Shaping an antibody against a PilZ domain-containing protein

The surface this antibody covers is built largely from beta strands and their neighbouring loops, with tyrosines, leucines and a lysine lying among several acidic side chains. It belongs to a PilZ domain-containing protein from Leptolinea. Every structure and binding outcome described here comes from computation, with no experimental measurement behind it.

The target sequence: MSDRRTLHRRHLIYYLKVYDRSTDELLGHLVDITEEGLMIVSESCYTEGQTFKMKMLLPREIEEKEQIEFDARCMWCRKDVNPSLFGVGFKFEYVDVLSRQIIFELIHEFGFSD

The starting antibody Fv: VH: QVQLQQSGAELVRPGTSVKISCKASGYSFAINDTGWVKQRPGHGLEWIGDILNFNGETNYNEKFKGKATLTADTSSSTAYMQLSSLTSEDSAVYFCATELPRGYYWGQGTTLTVSS VL: DIQMTQSSSSFSVSLGDRTTITCKASEDIRSSLAWFQQKPGNAPRLLISGASILRTGVPSRFSGSGSGKDYTLSITSLQTEDVATYYCQQKLRFPYTFGGGTKLEIK

A model of the two together, with the target as the first chain:
Amino acid sequence: MSDRRTLHRRHLIYYLKVYDRSTDELLGHLVDITEEGLMIVSESCYTEGQTFKMKMLLPREIEEKEQIEFDARCMWCRKDVNPSLFGVGFKFEYVDVLSRQIIFELIHEFGFSD
Amino acid sequence: QVQLQQSGAELVRPGTSVKISCKASGYSFAINDTGWVKQRPGHGLEWIGDILNFNGETNYNEKFKGKATLTADTSSSTAYMQLSSLTSEDSAVYFCATELPRGYYWGQGTTLTVSS
Amino acid sequence: DIQMTQSSSSFSVSLGDRTTITCKASEDIRSSLAWFQQKPGNAPRLLISGASILRTGVPSRFSGSGSGKDYTLSITSLQTEDVATYYCQQKLRFPYTFGGGTKLEIK
């Protein structure tokens, strides 16, 4: 292990679509996901504290699902370096067991270098 | 004022290729997808595929693999569809489209006529 | 692929009438269904998504219903501007297939 190794920044290679499943409106595109929450990029800003019933399209069928559903609360919304865009951070409020497994697979199967 | 402006009508010979453009304005092209749809008279609408404009990732309808090639140029905010080995069955109107948080937007359509 | 069937290719309807257009999927699509309106020479217009969610700017005389494999677009009090071809599309998984379309005509 050389001390000269630079840690790779992890990026999802897919900008997965994230929808509000109660309105079927596109919320934005996934840019990061963990077991605790997700970050999207959007042309809309969402209100801190607002909860959403979400669905997210998967890049391919995983555990016989084309999409997963979960509930999340907006924790922050701020302008991106591109001033027409916002980064929006969410914390999961409810994720069922199968969806948690699929999120784990997304993180480990589609992440960089790991 | 989201707008998708497609290139003009094409009249081409069988066996050739054509490249249809779809220039976006009024939204952040790079973070969004561009979808493509074929419409033949009497055959309705067919989804061809879509492309994530930022990184070029594509999803194709299997019927159009080898026929259609989707690309995007974020520096010009323009998506492209190339159709190859043209036959009379490729004569159709082709639409680009995009889904945004507050709406679903379509180009005006590009009519392709493949004629001997 | 998920096949989408609109059994009627055209209807003749009177102004002011209620009409319904049906769409059947070859498998359960979990209400991942959109309805589009298309007038000649124009691009399609999204009316309804999620089977029943009316899009902004679409008149309230349009409604959608259904679940599983069977879906319906309803138009109450038909207007002249509603004369068009209507397509359903499933958005559950690739390829996102369309129905064959149903054209509304005036009697």

Numbering runs sequentially along each chain rather than following an antibody scheme. Binder residues are marked VH or VL, and all others belong to the target. Each variant is made from the best design so far, the working design, and compared with it.

What happens on swapping VL arginine 55 to tyrosine and VL tyrosine 96 to phenylalanine? Predicted binding is weaker. VL Arg55 normally hydrogen bonds to the backbone of target Thr23, while VL Tyr96 only grazes Leu57. The model cannot place the variant reliably, and neither swap can be blamed individually.

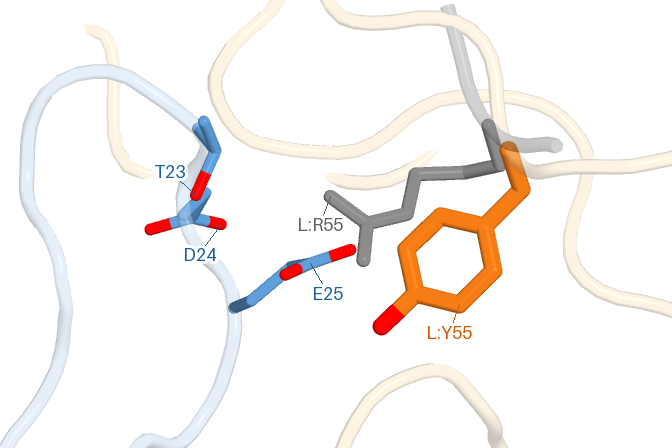
VL arginine 55 to tyrosine, with the old side chain in gray, the new one in orange, and target Thr23, Asp24 and Glu25 in blue. These views use one predicted model apiece and draw its polar contacts as dashes; the text follows the consensus of the predictions, so the two can differ.

How does VL glycine 50 to aspartate fare? It ranks far worse. The glycine, in CDR-L2, hydrogen bonds through its backbone to target Asp24. The variant has no dependable pose, but a likely explanation is that the new negative charge repels that aspartate.

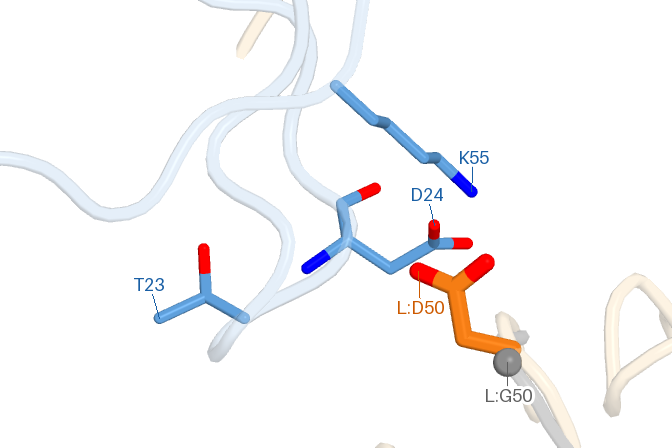
VL glycine 50 to aspartate, laid onto the earlier pose beside target Thr23, Asp24 and Lys55.

What about VH tyrosine 27 to arginine together with VH glutamate 99 to serine? Computed binding drops sharply. VH Tyr27 merely brushes Glu43, whereas VH Glu99, in CDR-H3, hydrogen bonds to Tyr19 and rests against both it and Leu26. Serine may be too short to do the same, although paired swaps and an uncertain pose leave the cause open.

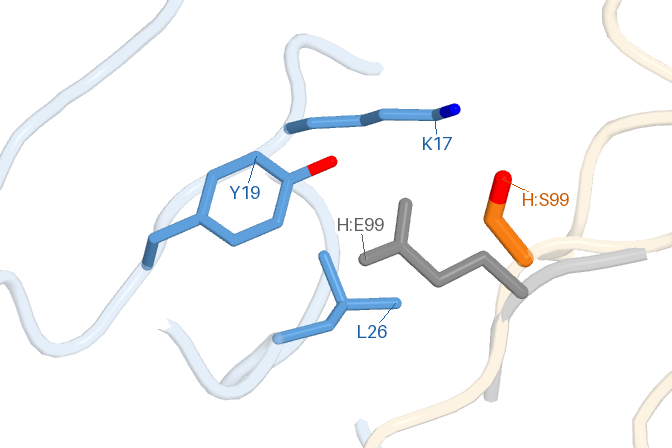
VH glutamate 99 to serine, laid onto the earlier pose with target Lys17, Tyr19 and Leu26.

What does VH tyrosine 27 to leucine do? The ranking hardly moves. Either side chain at this CDR-H1 position only skims Glu43. Hydrogen bonds from VH Ser28 to Glu43 and from VL Arg55 to Thr23 disappear, suggesting that neither is essential. The swap is not kept.

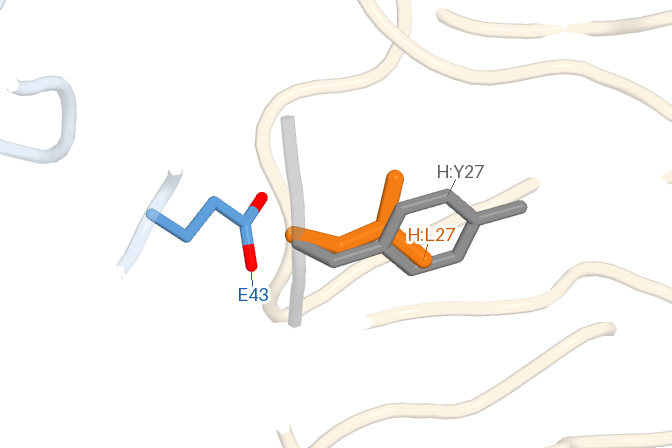
VH tyrosine 27 to leucine near target Glu43.

How does the model respond to VH phenylalanine 54 to tyrosine plus VH glutamate 57 to aspartate? Predicted binding stays about level, and neither is adopted. Both CDR-H2 swaps preserve the basic chemistry. The aromatic ring still lies against Tyr15, and the shortened acid trades a glancing contact with Ile13 for one with Tyr14.

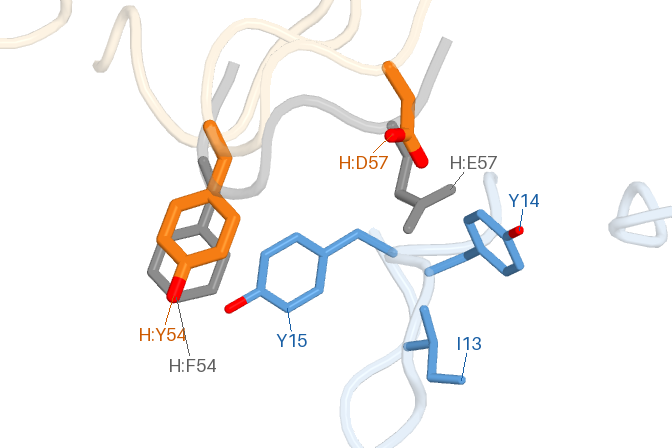
VH phenylalanine 54 to tyrosine and VH glutamate 57 to aspartate, with target Ile13, Tyr14 and Tyr15.

What follows from changing VH aspartate 33 to glutamine? The variant is much less likely to bind, by the model. VH Asp33, in CDR-H1, sits against Lys17 and forms a salt bridge with it. Neutral glutamine cannot supply that charge pairing, which probably explains why no convincing complex emerges.

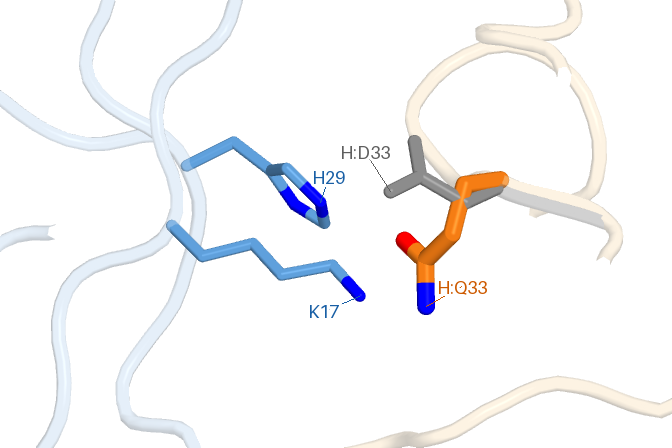
VH aspartate 33 to glutamine, laid onto the earlier pose near target Lys17 and His29.

And VH proline 101 to tryptophan? Computed binding goes down steeply. This CDR-H3 proline lies loosely among Glu25, Leu26, Leu27, Ser42, Ser44 and Tyr46. Such a surrounded site may lack room for tryptophan's double ring, though there is no trustworthy pose to confirm a clash.

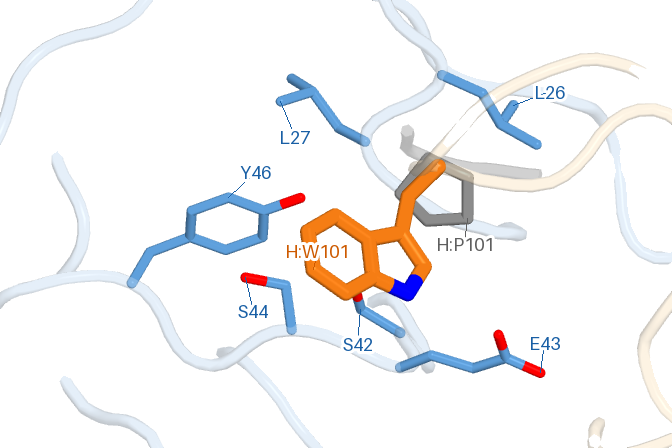
VH proline 101 to tryptophan among target Leu26, Leu27, Ser42, Glu43, Ser44 and Tyr46.

Where does VL glycine 50 to asparagine land? It ranks about the same, so glycine stays. Asparagine leans against Asp24 in place of the backbone hydrogen bond, while VH Asp33 loses its close packing with Lys17. Since asparagine is about the size of aspartate, this points to charge as the earlier problem here.

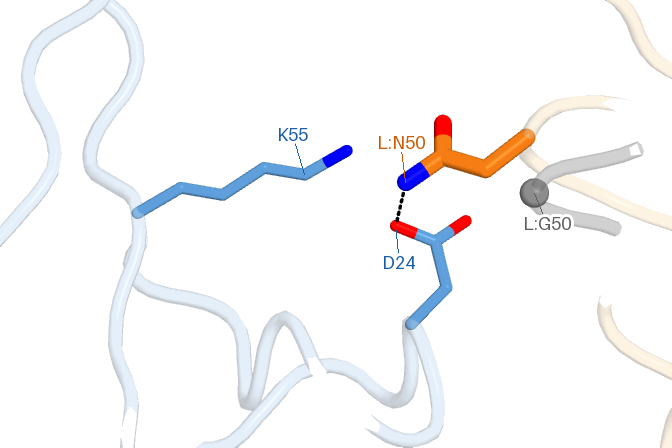
VL glycine 50 to asparagine beside target Asp24 and Lys55.

What is the effect of VH asparagine 55 to arginine? Predicted binding is essentially unchanged. The asparagine has no consistent target contact at this stage, while arginine reaches the backbone of His11 with a hydrogen bond. The cost of pinning down a long, flexible side chain may offset that gain. The swap is left out.

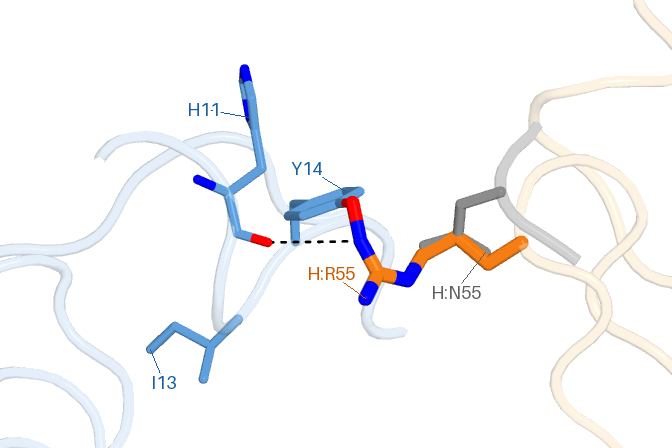
VH asparagine 55 to arginine with target His11, Ile13 and Tyr14.

How about VL arginine 93 to glutamine? Computed binding holds steady. The CDR-L3 arginine packs and pairs its charge with Glu66, which glutamine scarcely reaches. VL Leu92 settles against Glu66 instead, perhaps compensating. The starting sequence remains the working design.

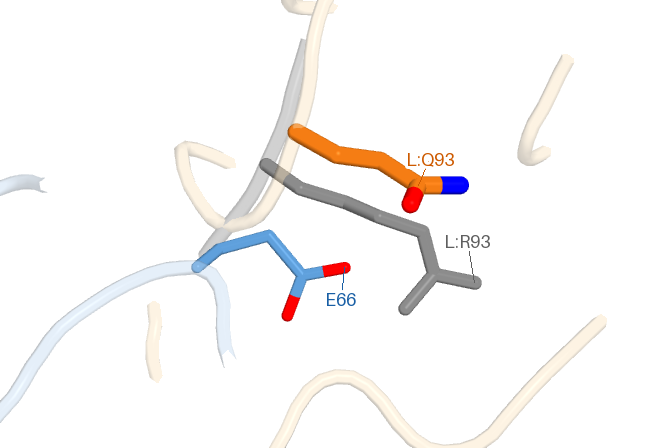
VL arginine 93 to glutamine next to target Glu66.

What comes of VH proline 101 to threonine? Predicted binding is stronger, and this becomes the working design. Where proline made only faint contacts, threonine nestles against Leu26 and Leu27 and hydrogen bonds to Ser44. Its compact side chain offers both a methyl group and a hydroxyl, which seems to suit this partly greasy, partly polar site.

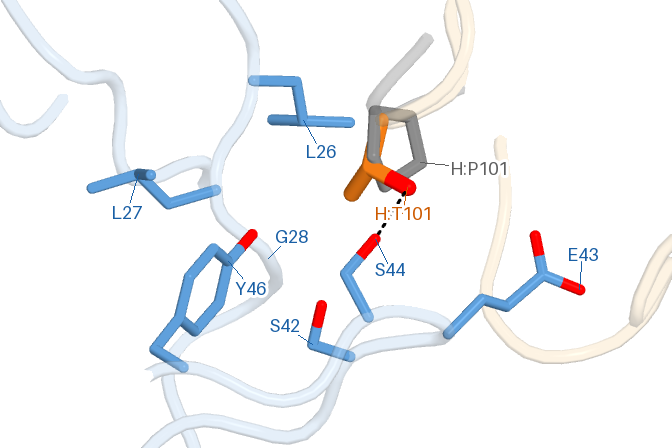
VH proline 101 to threonine among target Leu26, Leu27, Gly28, Ser42, Glu43, Ser44 and Tyr46.

How does VH glutamate 99 to valine compare? It ranks far worse. In the working design, the glutamate forms a salt bridge with Lys17 as well as engaging Tyr19 and Leu26. Valine makes only slight contact with Tyr19 and Leu26, and among other rearrangements VH Thr101 loses its packing with Leu26. Together with the serine variant, this suggests a need for both reach and polarity.

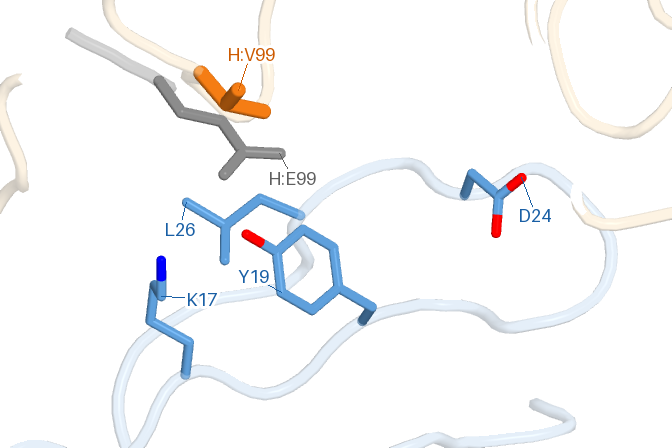
VH glutamate 99 to valine with target Lys17, Tyr19, Asp24 and Leu26.

What if VH phenylalanine 54 to methionine is paired with VL leucine 92 to isoleucine? The model sees little difference, and neither is carried forward. Methionine keeps the contact with Tyr15 and isoleucine the one with Glu66, although VH Asp33 fits less closely against Lys17. Hydrophobic bulk beside Tyr15 may be enough, even without a ring.

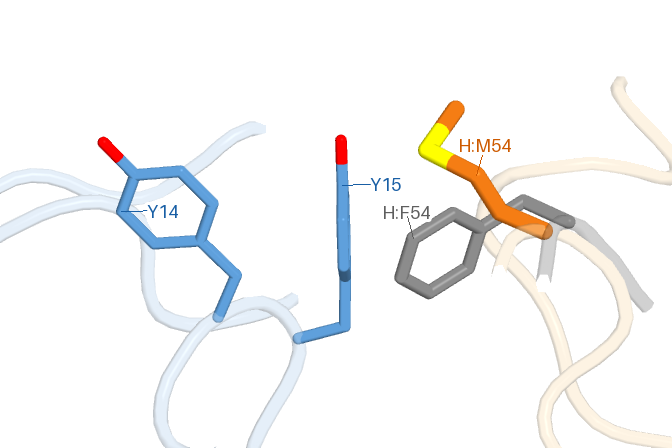
VH phenylalanine 54 to methionine beside target Tyr14 and Tyr15.

What do VH glutamate 57 to isoleucine and VL isoleucine 53 to phenylalanine do together? Computed binding goes up, and both join the working design. VH Glu57 had no lasting contact, but isoleucine meets the nonpolar Leu12 and Pro59. VL Phe53 lies across Thr23 and Glu25, where its predecessor covered Thr23 and Asp24.

Elsewhere, VH Asn55 gains hydrogen bonds to the backbone of His11 and Leu12, while salt bridges from VH Glu99 to Lys17 and from VL Arg30 to Glu66 are lost. Better burial of nonpolar surface plausibly contributes, but the credit belongs to the pair.

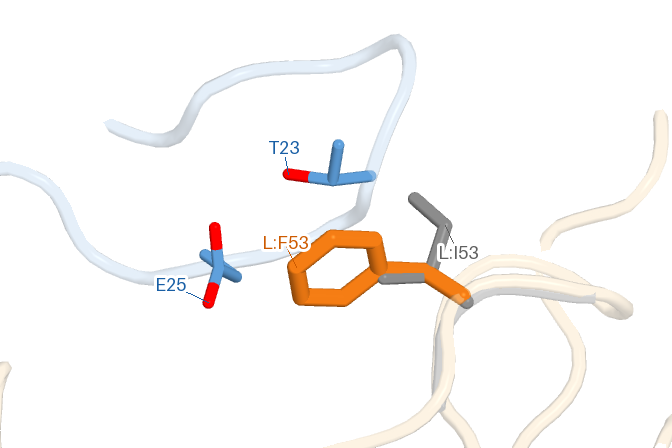
VL isoleucine 53 to phenylalanine by target Thr23 and Glu25, with the old binder laid onto the new pose.

What happens with VH threonine 101 to glycine? Predicted binding weakens. Glycine makes a backbone-to-backbone hydrogen bond with Leu26, but gives up the side chain that met the leucines and Ser44. The pose shifts, restoring some salt bridges while CDR-H1 loses contacts with His29 and Lys17. Leaving this site unfilled appears to carry a cost.

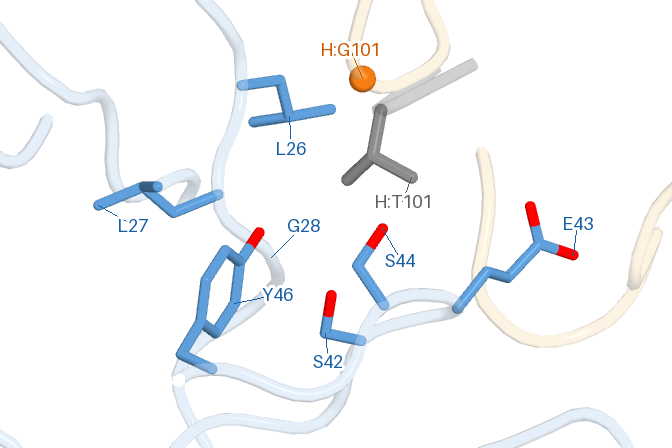
VH threonine 101 to glycine among target Leu26, Leu27, Gly28, Ser42, Glu43, Ser44 and Tyr46.

How do VH tyrosine 27 to histidine and VH threonine 101 to tyrosine fare? By the model, this variant is far less likely to bind. VH His27 stays on the fringe of Glu43. VH Tyr101 presses against Ser44 and Tyr46 without threonine's hydrogen bond or leucine contacts, and neighbouring VH Arg102 loses its salt bridge to Glu43. Excess bulk would fit the tryptophan result, though the histidine may also contribute.

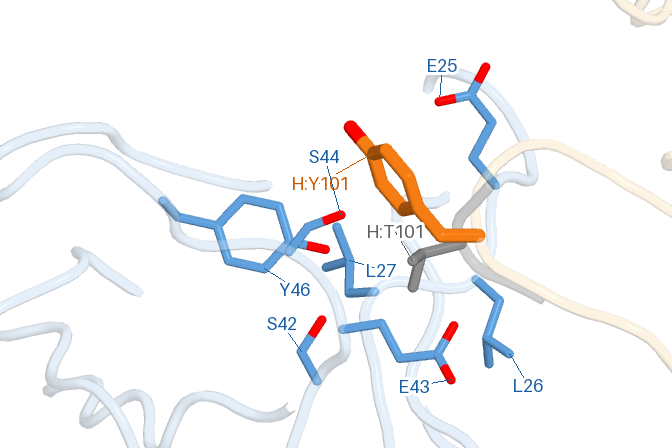
VH threonine 101 to tyrosine with target Glu25, Leu26, Leu27, Ser42, Glu43, Ser44 and Tyr46.

What about VH threonine 101 to proline with VL phenylalanine 53 to isoleucine, both returns to the starting residue? Computed binding falls a long way. Proline again sits loosely in its site, isoleucine returns to Thr23 and Asp24, and VH Asn55 lets go of His11 and Leu12. VH Ile57 is still present, so it apparently cannot sustain the gains alone.

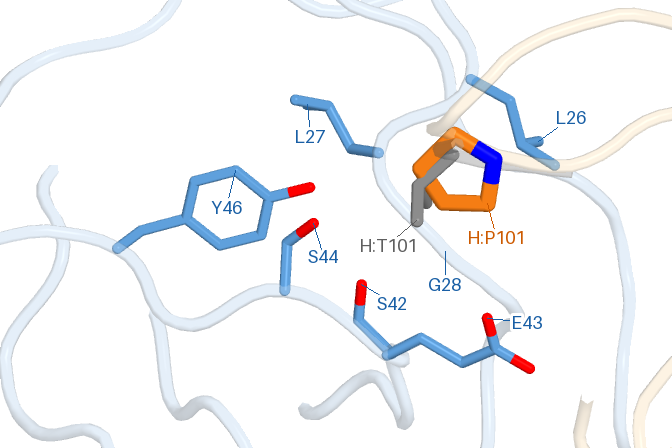
VH threonine 101 to proline among target Leu26, Leu27, Gly28, Ser42, Glu43, Ser44 and Tyr46.

Where do VH isoleucine 31 to leucine and VH leucine 52 to tyrosine lead? The ranking is much the same, and neither is kept. VH Leu31 retains the contacts with Tyr15, His29 and Val41, including the backbone hydrogen bond to His29, but loses Leu85. VH Tyr52 skims Tyr15 and Lys17, much as leucine skimmed Tyr15 and Leu16. CDR-H2 also sheds contacts with Leu12, Tyr14 and Pro59, and the structure does not explain why these losses cost so little.

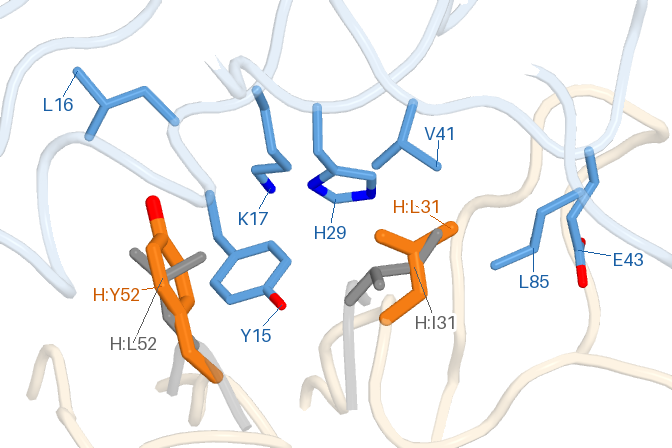
VH isoleucine 31 to leucine and VH leucine 52 to tyrosine, with target Tyr15, Leu16, Lys17, His29, Val41, Glu43 and Leu85.

The best design overall carries VH proline 101 to threonine, VH glutamate 57 to isoleucine and VL isoleucine 53 to phenylalanine. It ranks far better than the start, and its interface is predicted with confidence.

Its sequence: VH: QVQLQQSGAELVRPGTSVKISCKASGYSFAINDTGWVKQRPGHGLEWIGDILNFNGITNYNEKFKGKATLTADTSSSTAYMQLSSLTSEDSAVYFCATELTRGYYWGQGTTLTVSS VL: DIQMTQSSSSFSVSLGDRTTITCKASEDIRSSLAWFQQKPGNAPRLLISGASFLRTGVPSRFSGSGSGKDYTLSITSLQTEDVATYYCQQKLRFPYTFGGGTKLEIK

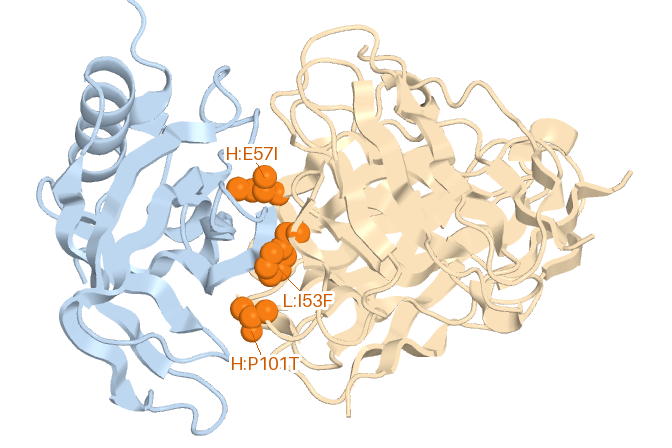
The whole final complex, with the target in pale blue, the binder in pale orange and the side chains that differ from the start as orange spheres.

So what does this target want from a binder? The predictions favor an acid at VH 33 to pair with Lys17, and a long, polar glutamate at VH 99 to reach Tyr19 and Leu26. At VH 101 they favor threonine, compact enough to fit against Leu26 and Leu27 while hydrogen bonding to Ser44. Around these anchors, they prefer the combination of isoleucine at VH 57, facing Leu12 and Pro59, and phenylalanine at VL 53, over Thr23 and Glu25. Hydrophobic residues at VH 31 and VH 54 cover the area around Tyr15, with some apparent freedom in their identity.

The model disfavors aspartate at VL 50 beside Asp24, a neutral replacement for VH Asp33, and short side chains at VH 99. At VH 101, large aromatics, glycine and proline all look like poorer choices than threonine.